A nanobody against an AsnC family protein

The target is an AsnC family protein from Tritonibacter multivorans, with the sequence: MTCLFVQIRCRPGTAYEVADQIVLREIHSELYSTSGDYDLLMKLYVPEGADIGRFINDNLLNIEGIERTYTTQTYKAF

The starting nanobody, numbered sequentially along the chain rather than by an antibody scheme, is: QVQLQESGGGLVQAGGSLRLSCAASGSISYLKGMGWYRQAPGKQREFVAISFGRFIYYAGSVKGRFTISRDNAKNTVYLQMNSLEPEDTAVYYCNVFYRDTDYWGQGTQVTVSA

In silico complex, binder last:
């Protein structure tokens, strides 16, 4: 498994509904509301057989309120 | 801790089929990922198939020939291997992903003769 961090920008007033959908779908390892230009920070794991971009899009498909995502791939945990 | 028990390996002729099983036990509540890797002699371990969340992924070399399935009530994953070829000869390892950690079985030998 490869660890990813995804920042999620939500339409105003939708961040908690978006978070509820992520939790319901069990996508995340960790999920936080955050300050700054993004509303949520999600930690998740990608299986080796998956294309990362497609995996993110497939897991977030049809969640209302997501405006933008920004994915950071990790290489090593210390 | 997660304990894995693999079964179903053996010797089969080319064109034949085998079904592998792996049961996960221990203090576990929900397994997000269950799958299979393999290692041929002199090669690195390679991905075969995984059931991860609501999705299933296959290596290109086995897609269409192998089918992964799971029984969540028994925490058991299966690999149906059809149309086996000598190139499928390897030690097959069960993989479970639980609480952000990969767990591995001891492996079961699959040998496909020409």
């Amino acid at each position: 498994m490869t660890c990813l961090f995804v920042q999620i920008r939500c339409r105003p007033g939708t961040a908690y509904e978006v978070a509820d959908q992520i939790v319901l779908r069990e996508i995340h390892s960790e999920l936080y509301s955050t300050s700054g230009d993004y509303d949520l920070l999600m930690k998740l794991y990608v299986p080796e057989g998956a294309d990362i971009g497609r995996f993110i899009n497939d897991n977030l498909l049809n969640i209302e309120g997501i405006e933008r995502t920004y994915t950071t791939q990790t290489y090593k945990a210390f | 801790q997660v304990q894995l028990q693999e079964s179903g390996g053996g010797l089969v002729q080319a064109g034949g089929s085998l079904r592998l099983s792996c049961a996960a036990s221990g203090s576990i509540s929900y397994l997000k990922g269950m799958g299979w890797y393999r290692q041929a002699p002199g090669k690195q371990r390679e991905f075969v198939a995984i059931s991860f969340g609501r999705f299933i992924y296959y290596a290109g070399s086995v897609k269409g020939r192998f089918t992964i399935s799971r029984d969540n009530a028994k925490n058991t994953v299966y690999l149906q291997m059809n149309s086996l070829e000598p190139e499928d000869t390897a030690v097959y390892y069960c993989n479970v992903f639980y609480r952000d950690t990969d767990y591995w079985g001891q492996g079961t030998q699959v040998t496909v003769s020409a």

Every structure and binding outcome here is a computed prediction, and none has been measured.

The first step is Y57R in the binder's CDR2, where the tyrosine rests against target P47, G49, A50 and F55. Following this swap, the complex shows greatly impaired predicted binding. No reliable pose emerges, perhaps because a flexible, charged arginine is a poor substitute for a ring on this largely nonpolar patch.

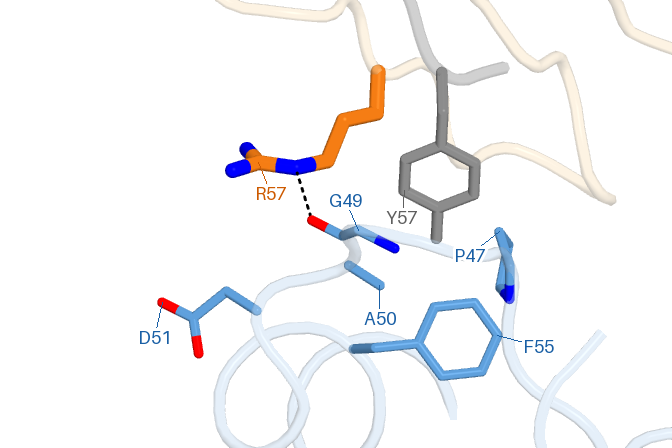
Y57R beside target P47, G49, A50 and F55, with the old side chain gray, the new one orange and target residues blue. These views use one predicted model apiece and draw its polar contacts as dashes; the text counts only contacts that most of the models share.

The next step combines R54G, Y57L and F97Y. Binder R54 hydrogen-bonds to the backbone of target D58 but lies near the like-charged R25, Y57 covers the P47 patch, and F97 in CDR3 touches target M1 and Y45. With these swaps, the binder is predicted to grip far worse. Its placement is uncertain, and no single swap can be blamed.

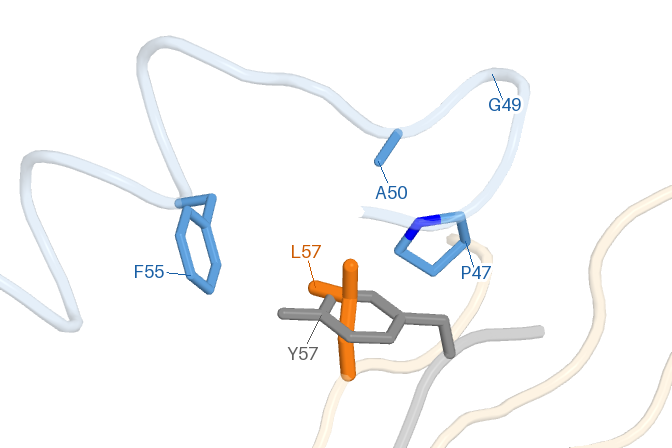
Y57L beside target P47, G49, A50 and F55.

Y30L, I50K and D100E come together. Y30 in CDR1 grazes target E26, I50 in CDR2 leans on P47, and D100 in CDR3 hydrogen-bonds to S29 and touches Y45. The predicted binding outlook is strongly negative. The model settles on no pose; a lysine charge against proline is one plausible cost, though it is not tested alone.

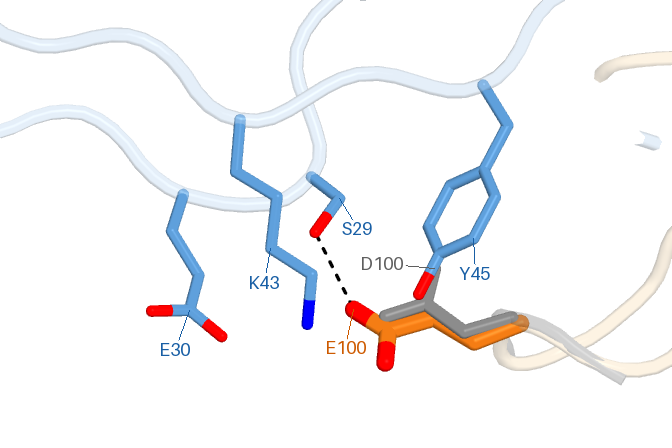
D100E beside target S29, E30, K43 and Y45.

Y57F removes only the hydroxyl from the binder ring lying on target P47, G49, A50 and F55. Following this swap, modelled binding is severely impaired. No dependable pose remains, and since the hydroxyl had no evident hydrogen bond, the contacts do not explain the loss.

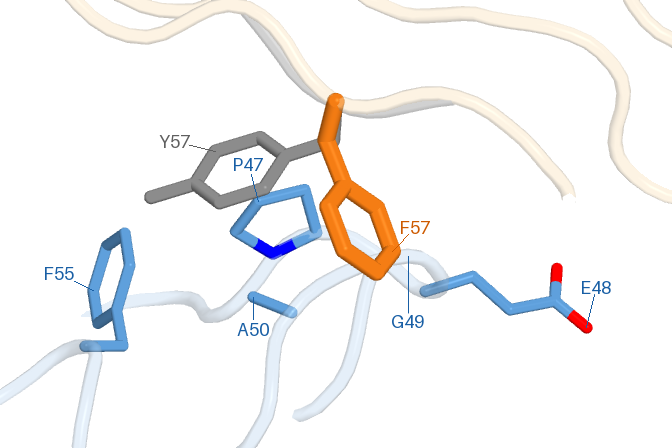
Y57F laid onto the earlier pose, beside target P47, E48, G49, A50 and F55.

Another step joins K32M, I50D and D100L. K32 in CDR1 hydrogen-bonds to the backbone of target E26 and I27, while I50 touches P47 and D100 bonds to S29. With all three, the expected grip is much weaker. The binder finds no convincing position. Two hydrogen-bonding side chains become nonpolar and a nonpolar one becomes charged, any of which could matter.

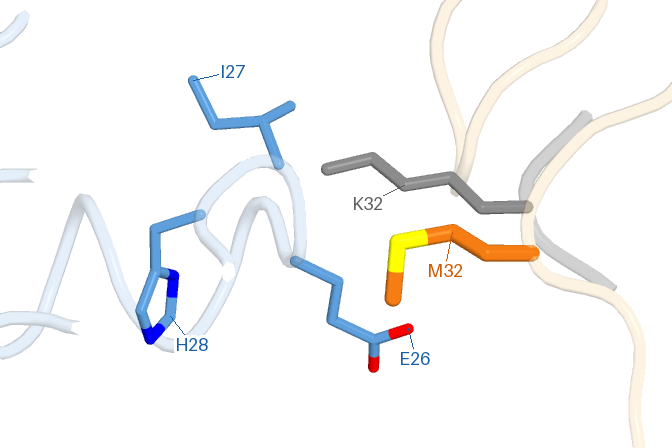
K32M beside target E26, I27 and H28.

F55V is now paired with Y57F in CDR2. Binder F55 lies against the target's helical D58 and N59, and Y57 against the P47 patch. The computed outlook is positive, and the pair becomes the working design.

The pose shifts. V55 meets target I27 and N59, and F57 lies on target R54 and F55. Binder K32 trades the backbone of target I27 for that of H28, while framework Y37 now bonds to the E48 backbone and framework F47 moves from E48 to P47. Because Y57F alone fared so badly, the smaller valine probably permits a seating that suits phenylalanine.

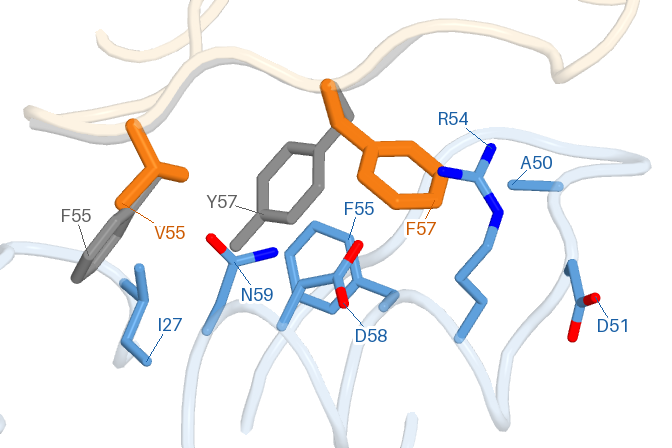
F55V and Y57F near target I27, R54, F55 and N59, with the earlier binder laid onto the new pose.

V55L, F57Y and D100E follow. V55 touches target I27 and N59, F57 touches target R54 and F55, and D100 now only rests on Y45. Following these swaps, predicted binding is impaired. E100 gains a salt bridge to target K43 and L55 reaches target F55, but Y57 leaves target R54, and the binder's Y58 loses its backbone bond to that arginine. The bulkier CDR2 pair may unsettle the loop.

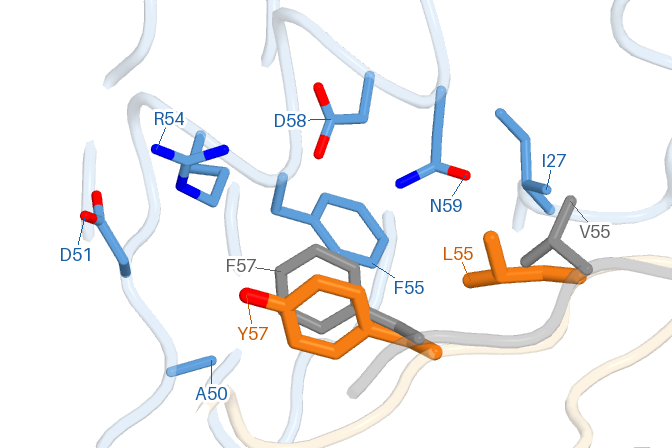
V55L and F57Y near target I27, R54, F55 and N59.

G53H and D100R alter a CDR2 glycine that brushes target R25 and E26, and the aspartate on target Y45. With them, the binder is predicted to hold far less well. No trustworthy pose results. Histidine may crowd the loop, and arginine would bring positive charge toward target K43.

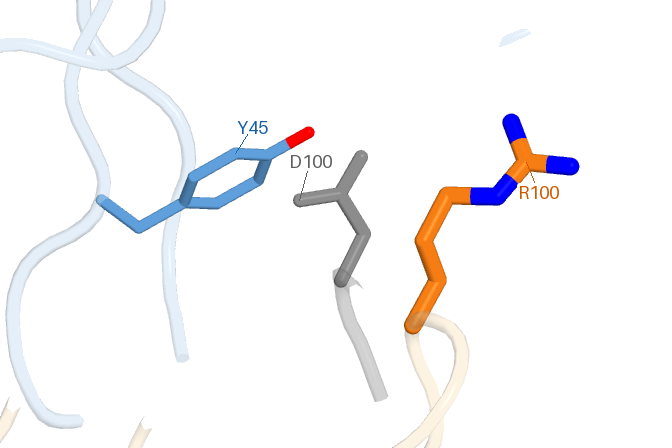
D100R beside target Y45.

D100E is then made alone, lengthening the acid on target Y45 by one carbon. The predicted outlook is favorable, and the swap joins the working design. E100 forms a salt bridge with target K43 and hydrogen-bonds to S29 and Y45. The added reach apparently outweighs the nearby negative charge of target E30, which suggests that the earlier losses involving D100E came from its companion swaps.

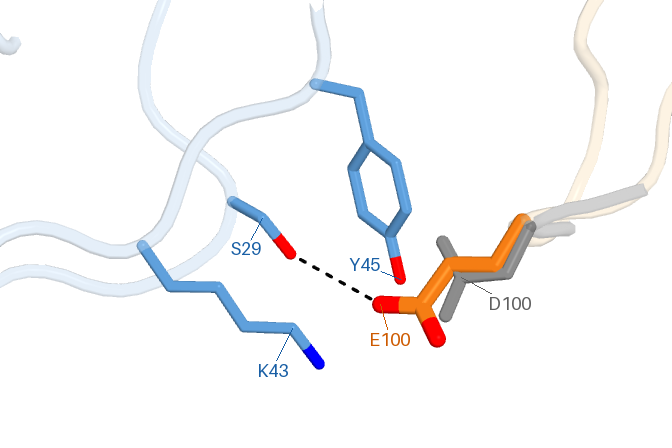
D100E beside target S29, K43 and Y45.

Y30H and E100N change the tyrosine that now hydrogen-bonds to target E26 and the glutamate anchored on K43, S29 and Y45. Following these swaps, computed binding is heavily impaired. H30 makes no lasting contact, N100 merely touches Y45, and binder K32 and Y37 each lose a bond to the target backbone. Losing the salt bridge is a likely contributor, although the two swaps are not separated.

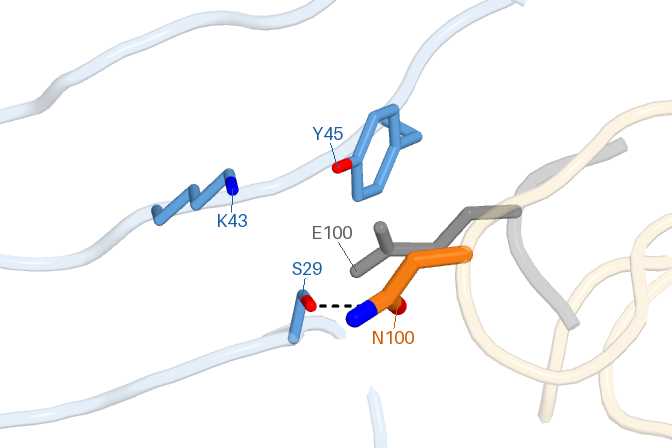
E100N beside target S29, K43 and Y45.

Y58D changes a CDR2 residue whose backbone hydrogen-bonds to target R54. With it, the modelled grip is about the same, and the working design stands. D58 keeps that bond and adds a salt bridge to the arginine, perhaps one too exposed to water to yield much.

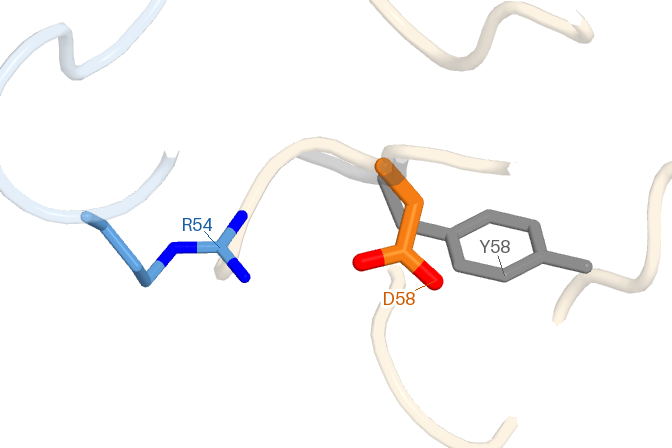
Y58D beside target R54.

R54V, F97Y and D102L form the next step. Binder R54 lies along target R25 and E26, bonding backbone to backbone with the first and salt-bridging the second. F97 touches target M1 and Y45, and D102 in CDR3 bonds to the M1 backbone. The predicted outlook is sharply negative. There is no credible pose, possibly because two polar anchors vanish as a hydroxyl enters a packed site.

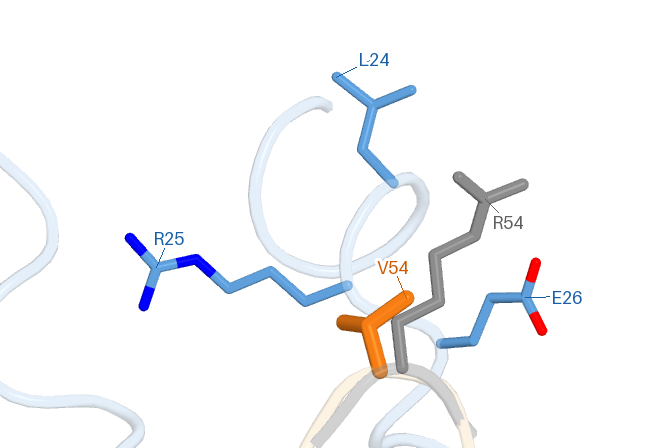
R54V beside target L24, R25 and E26.

G33A, F52I and R99K place one swap in each CDR. F52 touches target M1 and I27, whereas G33 and R99 have no persistent contact. Following these swaps, the complex shows improved predicted binding, and all three are kept. I52 packs against target F55, A33 skims M1, and K99 stays free, while binder K32 and R54 lose their polar links to E26. A better nonpolar fit may compensate, but the credit cannot be divided.

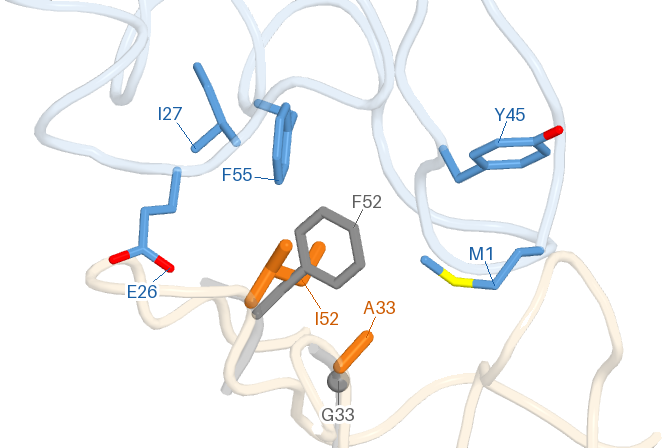
F52I and G33A near target M1, I27, Y45 and F55.

A33L and E100R replace the alanine skimming target M1 and the glutamate paired with target K43. With these swaps, the expected grip is far poorer. The model cannot place the binder with confidence. Arginine would turn attraction to K43 into repulsion, and leucine may not fit beside M1.

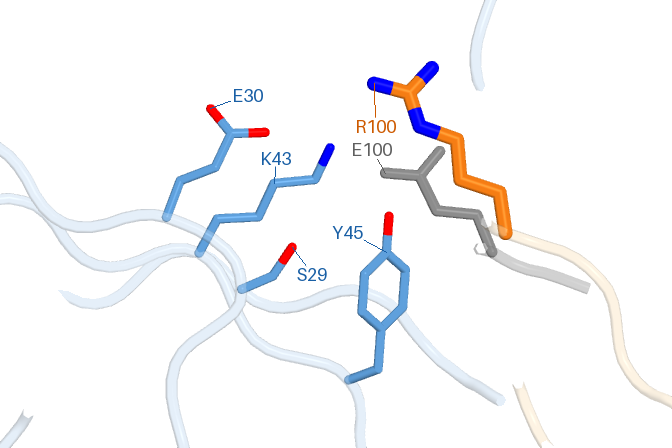
E100R beside target S29, E30, K43 and Y45.

I56D alters a CDR2 residue with no stable target contact. The computed outlook is neutral, and the swap is set aside. D56 also stays clear of the target, which may explain the lack of effect, although binder R54 regains its salt bridge to E26.

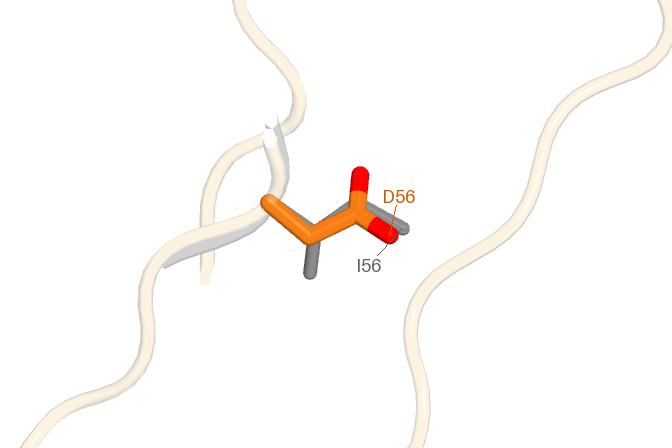
I56D, with no target residue close enough to draw.

L31I, I56D and Y58D are then combined. Of the old residues, only Y58 steadily engages the target, through its backbone bond to R54. Following these swaps, modelled binding is improved, and all three enter the working design. Their own contacts are unchanged, but binder K32 and R54 both recover polar links to target E26. Each aspartate was neutral alone, so L31I or the combination may act indirectly on loop shape.

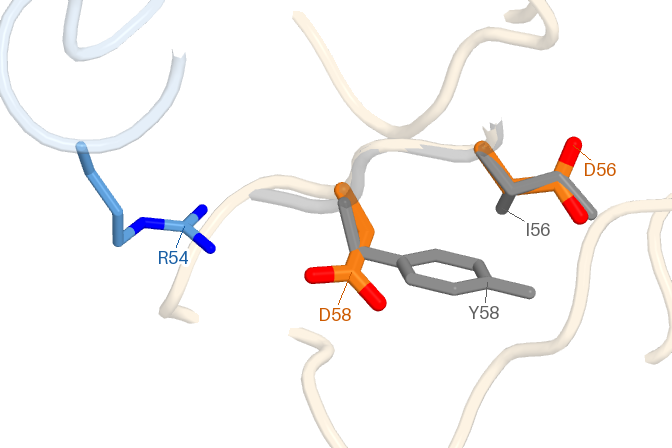
I56D and Y58D, shown with target R54.

F57Y restores the hydroxyl to the binder ring on target R54 and F55. With it, the binder is predicted to grip worse. Y57 adds hydrogen bonds to target R54 and the D51 backbone, but binder F47 loses contact with A50. In this pose, the new bonds may not repay the cost of stripping water from the hydroxyl and disturbing the packing nearby.

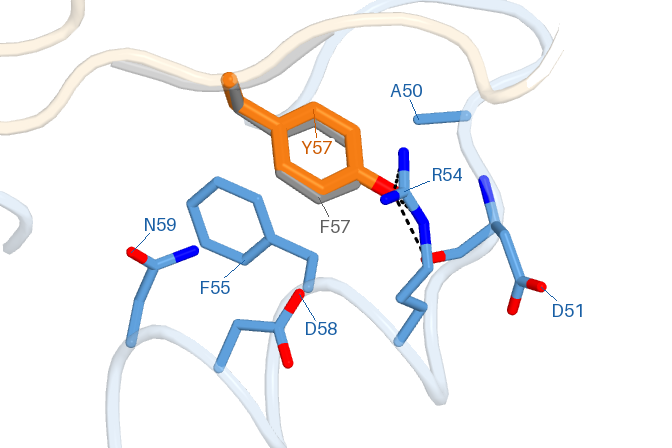
F57Y near target A50, D51, R54 and F55.

D102E lengthens the binder acid that touches target M1 and bonds to its backbone. The predicted outlook is neutral, so aspartate stays. Glutamate makes the same contacts, suggesting that either length can present a carboxylate to the end of the target chain.

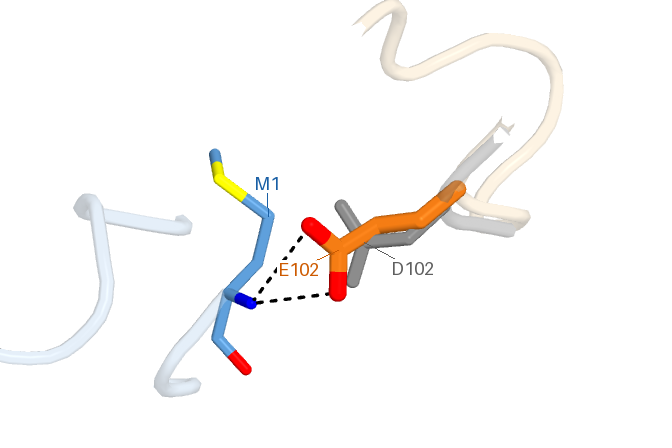
D102E beside target M1.

Y30D and F57W change the tyrosine bonded to target E26 and the ring on target R54 and F55. Following these swaps, computed binding is essentially unchanged, and neither is adopted. W57 spreads onto target P47, A50 and D58 and hydrogen-bonds to the last, while D30 loses its hold and binder F47 leaves A50. The gains and losses may cancel.

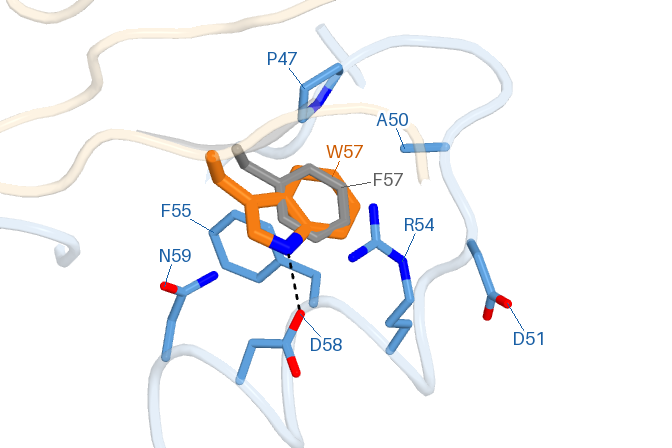
F57W near target P47, A50, R54, F55 and D58.

The best design overall carries L31I, G33A, F52I, F55V, I56D, Y57F, Y58D, R99K and D100E. It is predicted to bind far better than the starting nanobody, with a confidently modelled interface.

Its sequence is: QVQLQESGGGLVQAGGSLRLSCAASGSISYIKAMGWYRQAPGKQREFVAISIGRVDFDAGSVKGRFTISRDNAKNTVYLQMNSLEPEDTAVYYCNVFYKETDYWGQGTQVTVSA

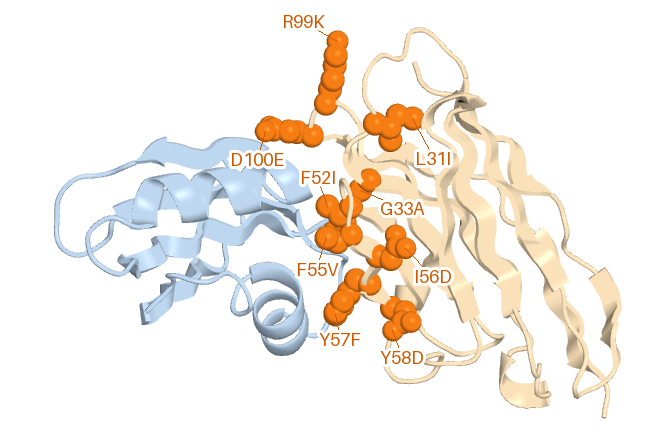
The final complex, with the target pale blue, the binder pale orange and side chains that differ from the start as orange spheres.

For this target, the predictions favor a nonpolar center bordered by polar anchors. Binder F47, I50, I52 and F97 together cover target M1, Y45, P47, A50 and F55. A small valine at binder position 55 works together with phenylalanine at 57, which lies on target R54 and F55. In that pose tyrosine at 57 is disfavored, while tryptophan appears tolerable, though it is tried only alongside another swap.

At the border, the clearest predicted preference is for glutamate at binder position 100, long enough to reach target K43, S29 and Y45. Either acid at 102 serves the M1 backbone. Binder Y30, K32 and R54 supply hydrogen-bond donors and positive charge around target E26, and Y37 holds the E48 backbone.

Designs that put a charge at binder position 50, remove the acid at 100 or add bulk at 33 or 53 all fare badly in prediction, although each carries other swaps too. Extra hydrogen bonds or salt bridges do not by themselves ensure a gain; the predictions favor those that leave the surrounding packing intact, and a swap's value can change with its neighbors.